Target, the UPF0235 protein TEU_07805: MGAKFLKDTKDGALLLIYVQPKAKKNGIEGVDEWRGRLKVRIQAPPVEGKANREVVKFFSKMLGADVEIVGGETSREKTLLIRGLSAEEVRKKLGL

Starting nanobody, numbered sequentially along its chain: EVQLVESGGGLVQAGGSLRLSCVASGITISDSWLAWYRQPPGNERDWVATINNYGIGYADSVKGRFTVSRDNAKNTLYLQMNSLEPEDTATYYCWDMSDGIWGQGTLVTVSS

Predicted starting complex, target first:
Amino acid sequence: MGAKFLKDTKDGALLLIYVQPKAKKNGIEGVDEWRGRLKVRIQAPPVEGKANREVVKFFSKMLGADVEIVGGETSREKTLLIRGLSAEEVRKKLGL
Amino acid sequence: EVQLVESGGGLVQAGGSLRLSCVASGITISDSWLAWYRQPPGNERDWVATINNYGIGYADSVKGRFTVSRDNAKNTLYLQMNSLEPEDTATYYCWDMSDGIWGQGTLVTVSS
């Protein structure tokens, strides 16, 4: 299945996520088929700067790439730019 | 507390096989997104394989030679490595993507 939450761009791949803050641990909860987003738990309060920094750190470490939030900075529905990787490479690293 | 402990590394001749194990505690691996990475001497860690309830992904360099699997009853992640090549020499780490926790690593040396 083509992942609705991953798209190629000139600069890398876009990854659409849905963030659940206040988690005890960072983690991937699963795929939200209805929203077309990857659901993630983030160990941070729902304060914009803290959750955003934790999201970037979590995905940068996981994917071995520079990660930037390019949409949804104040929203639980965020769009990440994963620099230097194709959507297919990201999909494989996520086991999707 | 989450802990991951790798084992099964060692010295093997090219063309040989090894099976690595990663025993987890503090998590249930059937619910986790798990990966193997490797760090060749003098290089950065490279992704090897990922397994979760949605599927499995492999790096191109190991596809067809390595197989990742889980034994949920033993809470253990495995990496079966066949047709080993000198380029596979590295310290192998398991990684819990859910908690951002690495194991200590197990050294695999493949001699020509």
């Amino acid at each position: 299945m083509g992942a609705k939450f991953l798209k190629d761009t000139k600069d890398g791949a876009l990854l659409l996520i849905y963030v659940q803050p206040k988690a005890k641990k960072n983690g991937i909860e699963g795929v939200d088929e209805w929203r077309g987003r990857l659901k993630v738990r983030i160990q941070a309060p729902p304060v914009e700067g803290k959750a955003n920094r934790e999201v970037v750190k979590f995905f940068s470490k996981m994917l071995g790439a520079d990660v930037e939030i390019v949409g949804g900075e104040t929203s639980r529905e965020k769009t990440l730019l994963i620099r230097g990787l194709s959507a297919e490479e990201v999909r494989k690293k996520l086991g999707l | 507390e989450v802990q991951l402990v790798e084992s099964g590394g060692g010295l093997v001749q090219a063309g040989g096989s090894l099976r690595l194990s990663c025993v987890a505690s503090g998590i249930t691996i059937s619910d986790s997104w798990l990966a193997w990475y490797r760090q060749p001497p003098g290089n950065e860690r490279d992704w090897v394989a990922t397994i979760n309830n949605y599927g499995i992904g492999y790096a191109d360099s190991v596809k067809g030679r390595f197989t990742v699997s889980r034994d949920n009853a033993k809470n253990t992640l495995y990496l079966q490595m066949n047709s080993l090549e000198p380029e596979d020499t590295a310290t192998y780490y398991c990684w819990d993507m859910s908690d951002g926790i690495w194991g200590q690593g197990t050294l695999v040396t493949v001699s020509s």

All structures and binding effects described here are predictions drawn from modelled interfaces, not measurements.

## Step 1: Y54D

Status of Y54D: predicted affinity falls sharply from that of the starting design. In CDR2, Y54 rests against target G30, V31 and L96 and hydrogen-bonds to the V31 backbone. With aspartate there, the complex cannot be placed reliably. A short, charged side chain is probably a poor substitute for a ring on this largely nonpolar patch.

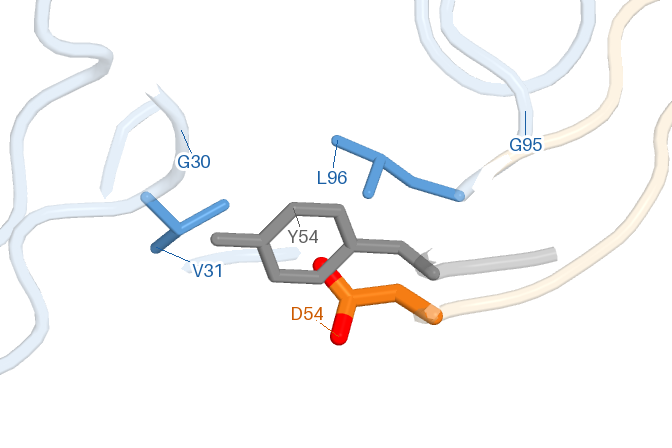
Y54D beside target G30, V31, G95 and L96, with the old side chain gray, the new one orange and the target's residues blue. The close-ups each come from a single predicted structure, whose polar contacts are dashed; a bond that most other predictions lack is treated as absent in the text.

## Step 2: I29L

Against the target, I29L makes for an essentially unchanged binder in the prediction. Neither isoleucine nor leucine at this CDR1 position keeps a stable contact with the target, so the interface plausibly has little to gain or lose. The starting design remains the current lead.

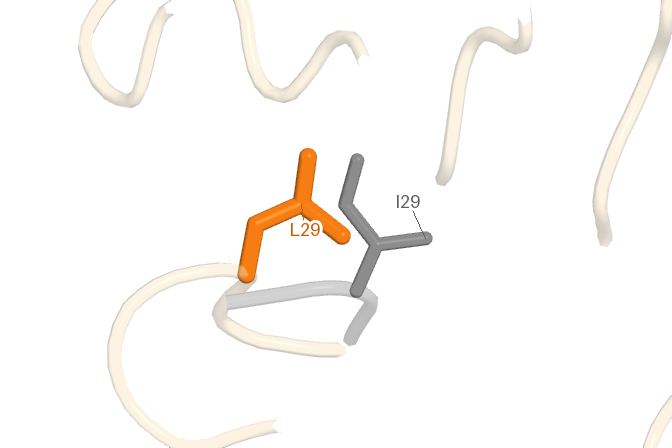
I29L, with no target residue near enough to be drawn.

## Step 3: I56Q

I56Q: no appreciable change in predicted binding. This CDR2 residue only grazes target G95, before and after the swap. So marginal a contact seems indifferent to whether the side chain is hydrophobic or polar, and I56 stays.

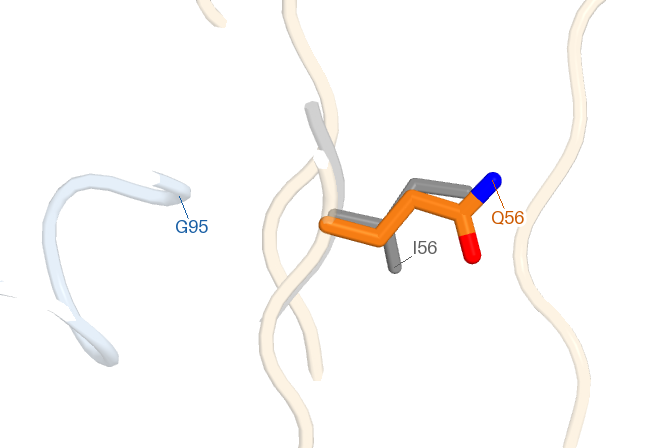
I56Q next to target G95.

## Step 4: Y54F

Status of Y54F: computed affinity holds at about the level of the current lead. Phenylalanine still lies against target L96, although the contacts with G30 and V31 disappear, including the backbone hydrogen bond. Read alongside Y54D, this suggests that the ring matters more than its hydroxyl. The swap is not adopted at this step.

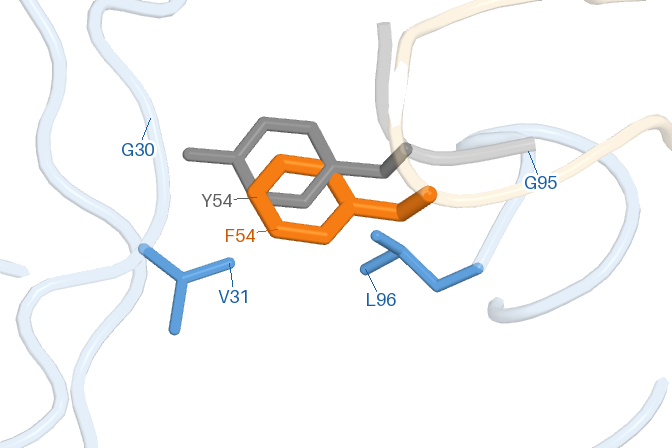
Y54F among target G30, V31, G95 and L96.

## Step 5: T50Q

Against the target, T50Q is predicted to make a much worse binder. T50, in CDR2, hydrogen-bonds to the backbone of target K93 and nestles against K93, L94 and G95, where a helix gives way to the chain's tail. The glutamine variant has no dependable binding geometry. Glutamine can also form hydrogen bonds, but it is probably too long for this close approach to the backbone.

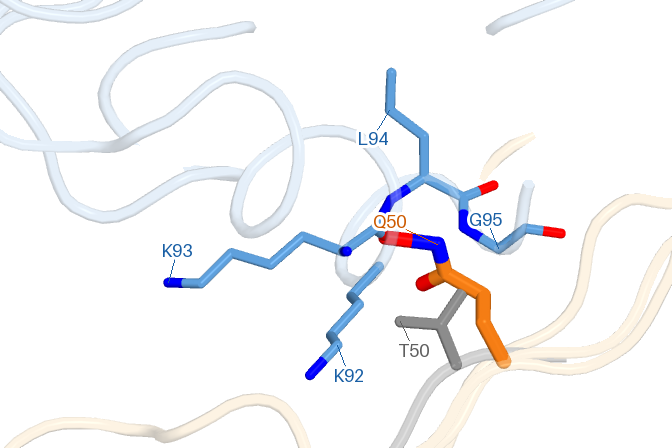
T50Q against target K92, K93, L94 and G95.

## Step 6: T50A+N52K+G100T

T50A+N52K+G100T: a far weaker binder, as modelled. In the current lead, T50 and N52 of CDR2 hydrogen-bond to the backbone of target K93 and L94, respectively, while G100 of CDR3 brushes target K61. No convincing complex emerges for the variant. Alanine lacks the threonine hydroxyl, and lysine brings a long, positive side chain toward an already lysine-rich stretch. Either could be harmful, but the loss cannot be assigned to any one swap.

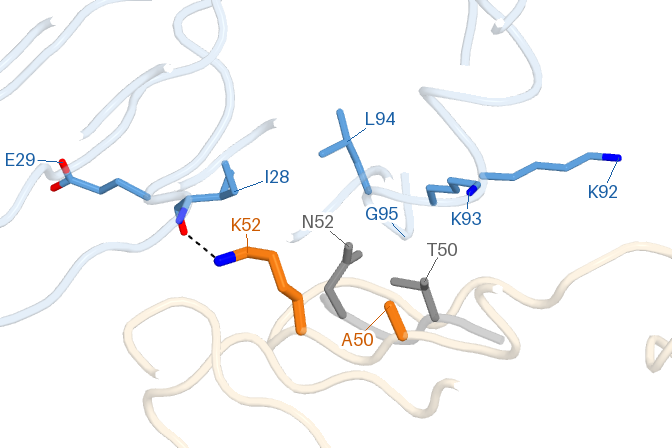
T50A and N52K with target I28, E29, K92, K93, L94 and G95.

## Step 7: T50L+Y58F+S98I

Status of T50L+Y58F+S98I: predicted affinity drops far below that of the current lead. Beforehand, Y58 in CDR2 just reaches target K92, and S98 in CDR3 skims target K25, N26, G27, I28 and R41. The variant's position on the target is uncertain. Every swap here removes a hydroxyl, including the one suited to T50's bond with the K93 backbone. That is a reasonable suspect, though its effect is not isolated.

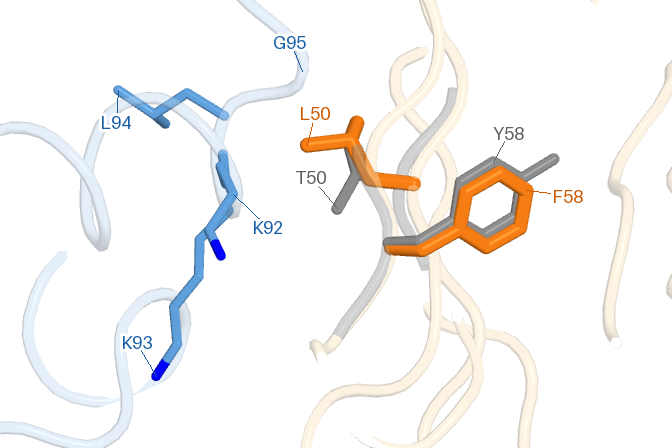
T50L and Y58F near target K92, K93, L94 and G95, with the variant superposed on the earlier design's pose.

## Step 8: Y54F+G57S+S98N

Against the target, Y54F+G57S+S98N makes for a better predicted binder, and all three swaps enter the current lead. F54 contacts target M1, V31 and L96. In CDR2, where G57 only brushed target K92 and G95, serine leans on K92 and hydrogen-bonds to its backbone. N98 replaces the glancing contacts of S98 with a hydrogen bond to the backbone of target I28, while its own backbone bonds to target R41.

Nearby contacts also shift. Binder N52 gains packing and a backbone hydrogen bond at target G95, as binder G55 loses its bond there. Binder M97 trades target M62 for L94, and binder W33 leaves L94. Since Y54F alone is neutral, the new hydrogen bonds at binder positions 57 and 98 are an attractive explanation, but the gain belongs to the combination.

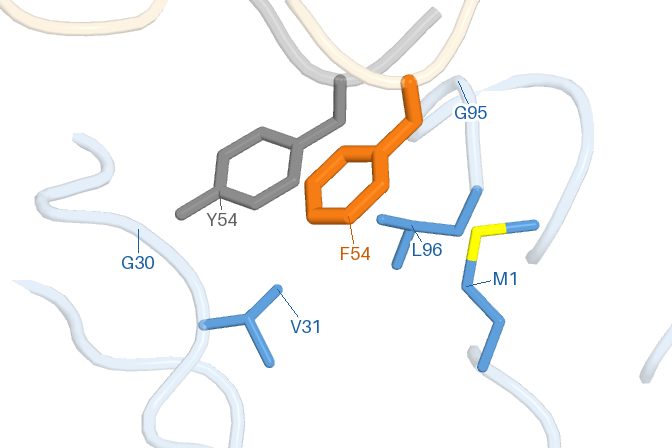
Y54F with target M1, G30, V31, G95 and L96.

## Step 9: T50N

T50N: a much poorer binder by prediction. In the current lead, T50 still bonds to the backbone of target K93 and touches G95. With asparagine, the modelled complex is again unreliable. Because both amide side chains fail here, polarity alone appears insufficient, and the site probably depends on threonine's compact shape and the placement of its hydroxyl.

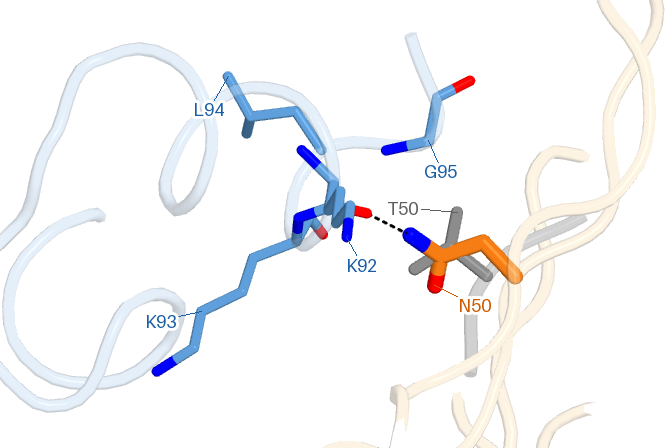
T50N facing target K92, K93, L94 and G95.

## Step 10: G100N

Status of G100N: computed affinity improves on the current lead, and the swap is kept. Glycine at this CDR3 position makes only faint contact with target N26, whereas asparagine settles against F58 on a target helix. A modest side chain seems to fill space that glycine leaves empty, without needing a new hydrogen bond.

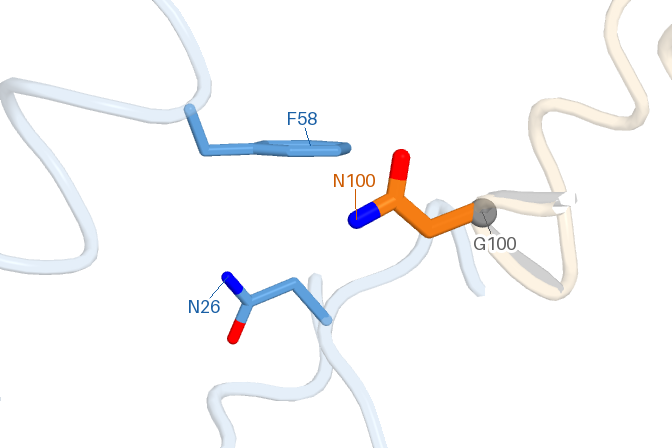
G100N with target N26 and F58.

## Step 11: S32H

Against the target, S32H is predicted to make a better binder, and it joins the current lead. Neither residue at this CDR1 position contacts the target consistently, so any benefit is probably indirect. The neighboring W33 regains target L94, and framework W102 now meets target K61. Framework R45 also comes close to K61, a like-charge pairing that would not be expected to help. The contacts do not reveal how histidine causes these shifts.

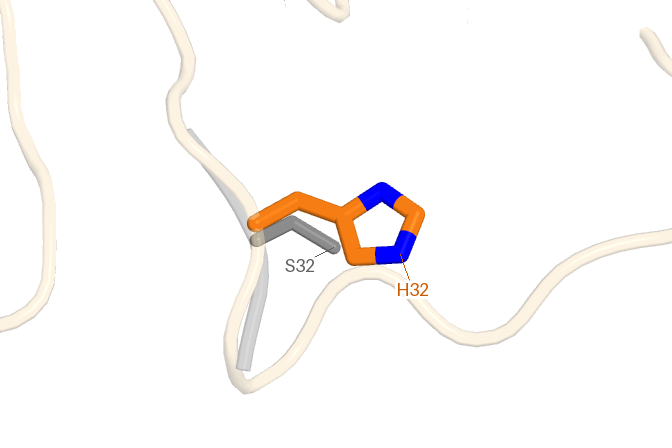
S32H, with no target residue within drawing range.

## Step 12: N98V

N98V: a far worse binder in the prediction. The bond from the binder's backbone to target R41 survives, but valine cannot reproduce asparagine's side-chain hydrogen bond to the backbone of target I28. Binder W33 also loses target L94. The exposed backbone of this strand likely prefers a small polar partner to a branched hydrophobic one, so N98 stays.

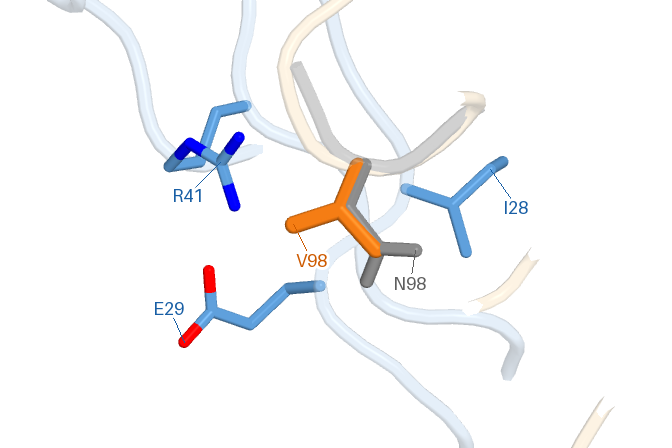
N98V beside target I28, E29 and R41.

## Step 13: I101Y

Status of I101Y: predicted affinity is roughly retained. Both side chains at this CDR3 position lie against target K25, whose flexible chain can presumably accommodate either shape. Binder D99 gains a salt bridge with target R41, but no clear benefit follows, and the current lead keeps I101.

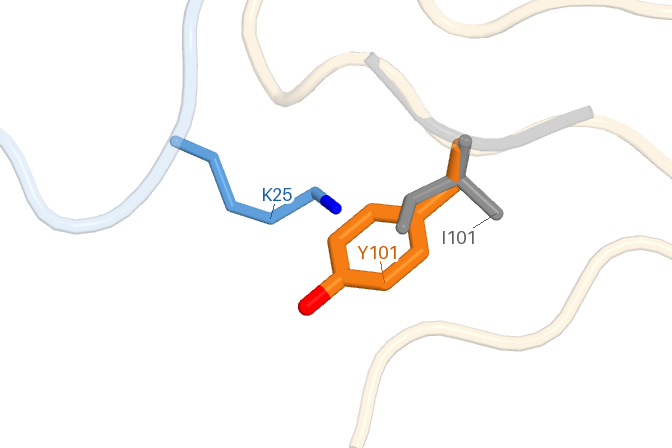
I101Y alongside target K25.

## Step 14: F54P

Against the target, F54P makes for a much weaker binder, as computed. Phenylalanine covers target M1, V31 and L96, whereas proline holds no lasting contact. Proline is nonpolar but lacks the reach of an aromatic side chain, and it may also distort CDR2. F54 is retained.

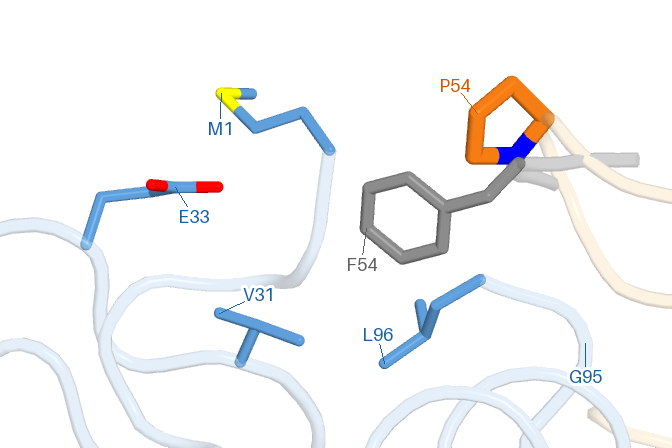
F54P with target M1, V31, E33, G95 and L96.

## Step 15: S57M

S57M: little or no change in modelled binding. Methionine gives up serine's hydrogen bond to the backbone of target K92 but lies across K92 and G95, and binder T50 picks up target L94. Added packing may offset the lost bond, which is evidently not essential. The current lead keeps S57.

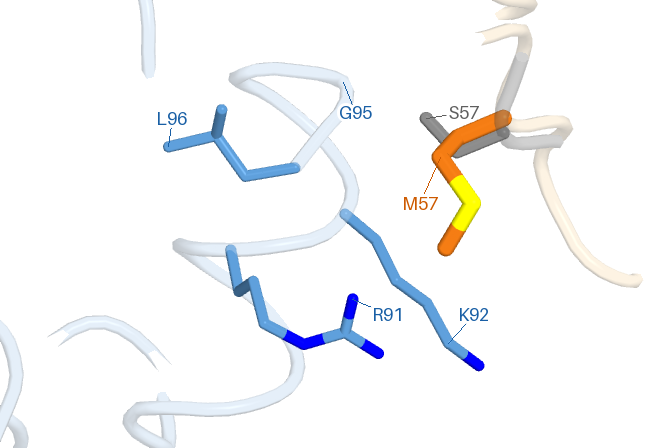
S57M near target R91, K92, G95 and L96.

## Step 16: N100Y

Status of N100Y: predicted affinity is greatly diminished. Where asparagine simply touches target F58, tyrosine contacts target K57, F58 and K61 and hydrogen-bonds to N26 and the F58 backbone. Elsewhere, binder W33 loses target G30, binder F54 loses target M1, and binder R45 moves away from target K61. The richer local contacts do not explain the decline. The bulky ring may instead nudge the nanobody out of its better overall fit, and N100 stays.

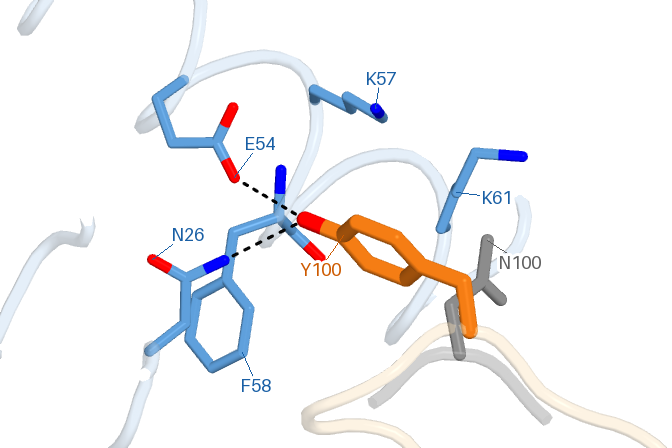
N100Y with target N26, E54, K57, F58 and K61, the previous binder superposed on the new pose.

## The resulting design

The best design is the lead from step 11, carrying S32H+Y54F+G57S+S98N+G100N. It is predicted to bind far better than the starting nanobody, and its interface is modelled with confidence.

Its sequence: EVQLVESGGGLVQAGGSLRLSCVASGITISDHWLAWYRQPPGNERDWVATINNFGISYADSVKGRFTVSRDNAKNTLYLQMNSLEPEDTATYYCWDMNDNIWGQGTLVTVSS

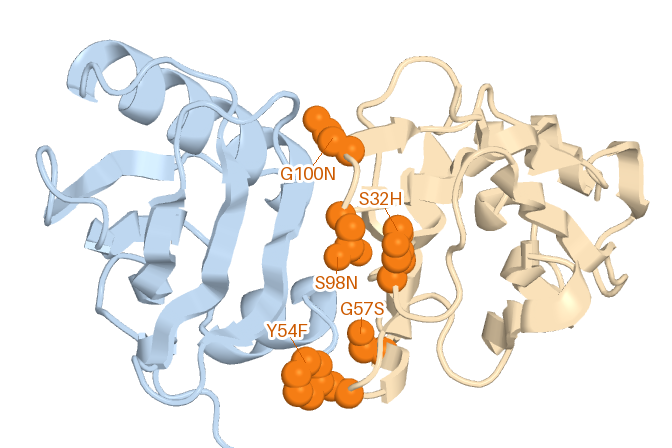
The whole final complex, with the target pale blue, the binder pale orange and the side chains that differ from the start as orange spheres.

## What the target favors

The predictions favor compact polar side chains facing exposed target backbone: binder T50 at K93, N52 at L94 and N98 at I28. Binder position 57, beside target K92, accepts serine or methionine. They also favor aromatic cover for nonpolar surfaces, with phenylalanine or tyrosine at binder position 54 over target L96, and a modest side chain such as N100 against target F58. Histidine is preferred to serine at binder position 32, apparently indirectly.

Several residues never varied here complete the modelled interface. Binder W33 spans target I28, G30, V31, L38, L94 and L96, while binder W95 and M97 meet target M62, whose backbone bonds to binder Y37. Binder W47 rests on target K92 and K93, and binder D60 forms a salt bridge with K92.

Binder positions 29, 56 and 101 tolerate the swaps tried. The predictions argue against replacing T50, and against aspartate or proline at 54, valine at 98 and a bulky ring at 100, even when that ring adds contacts of its own.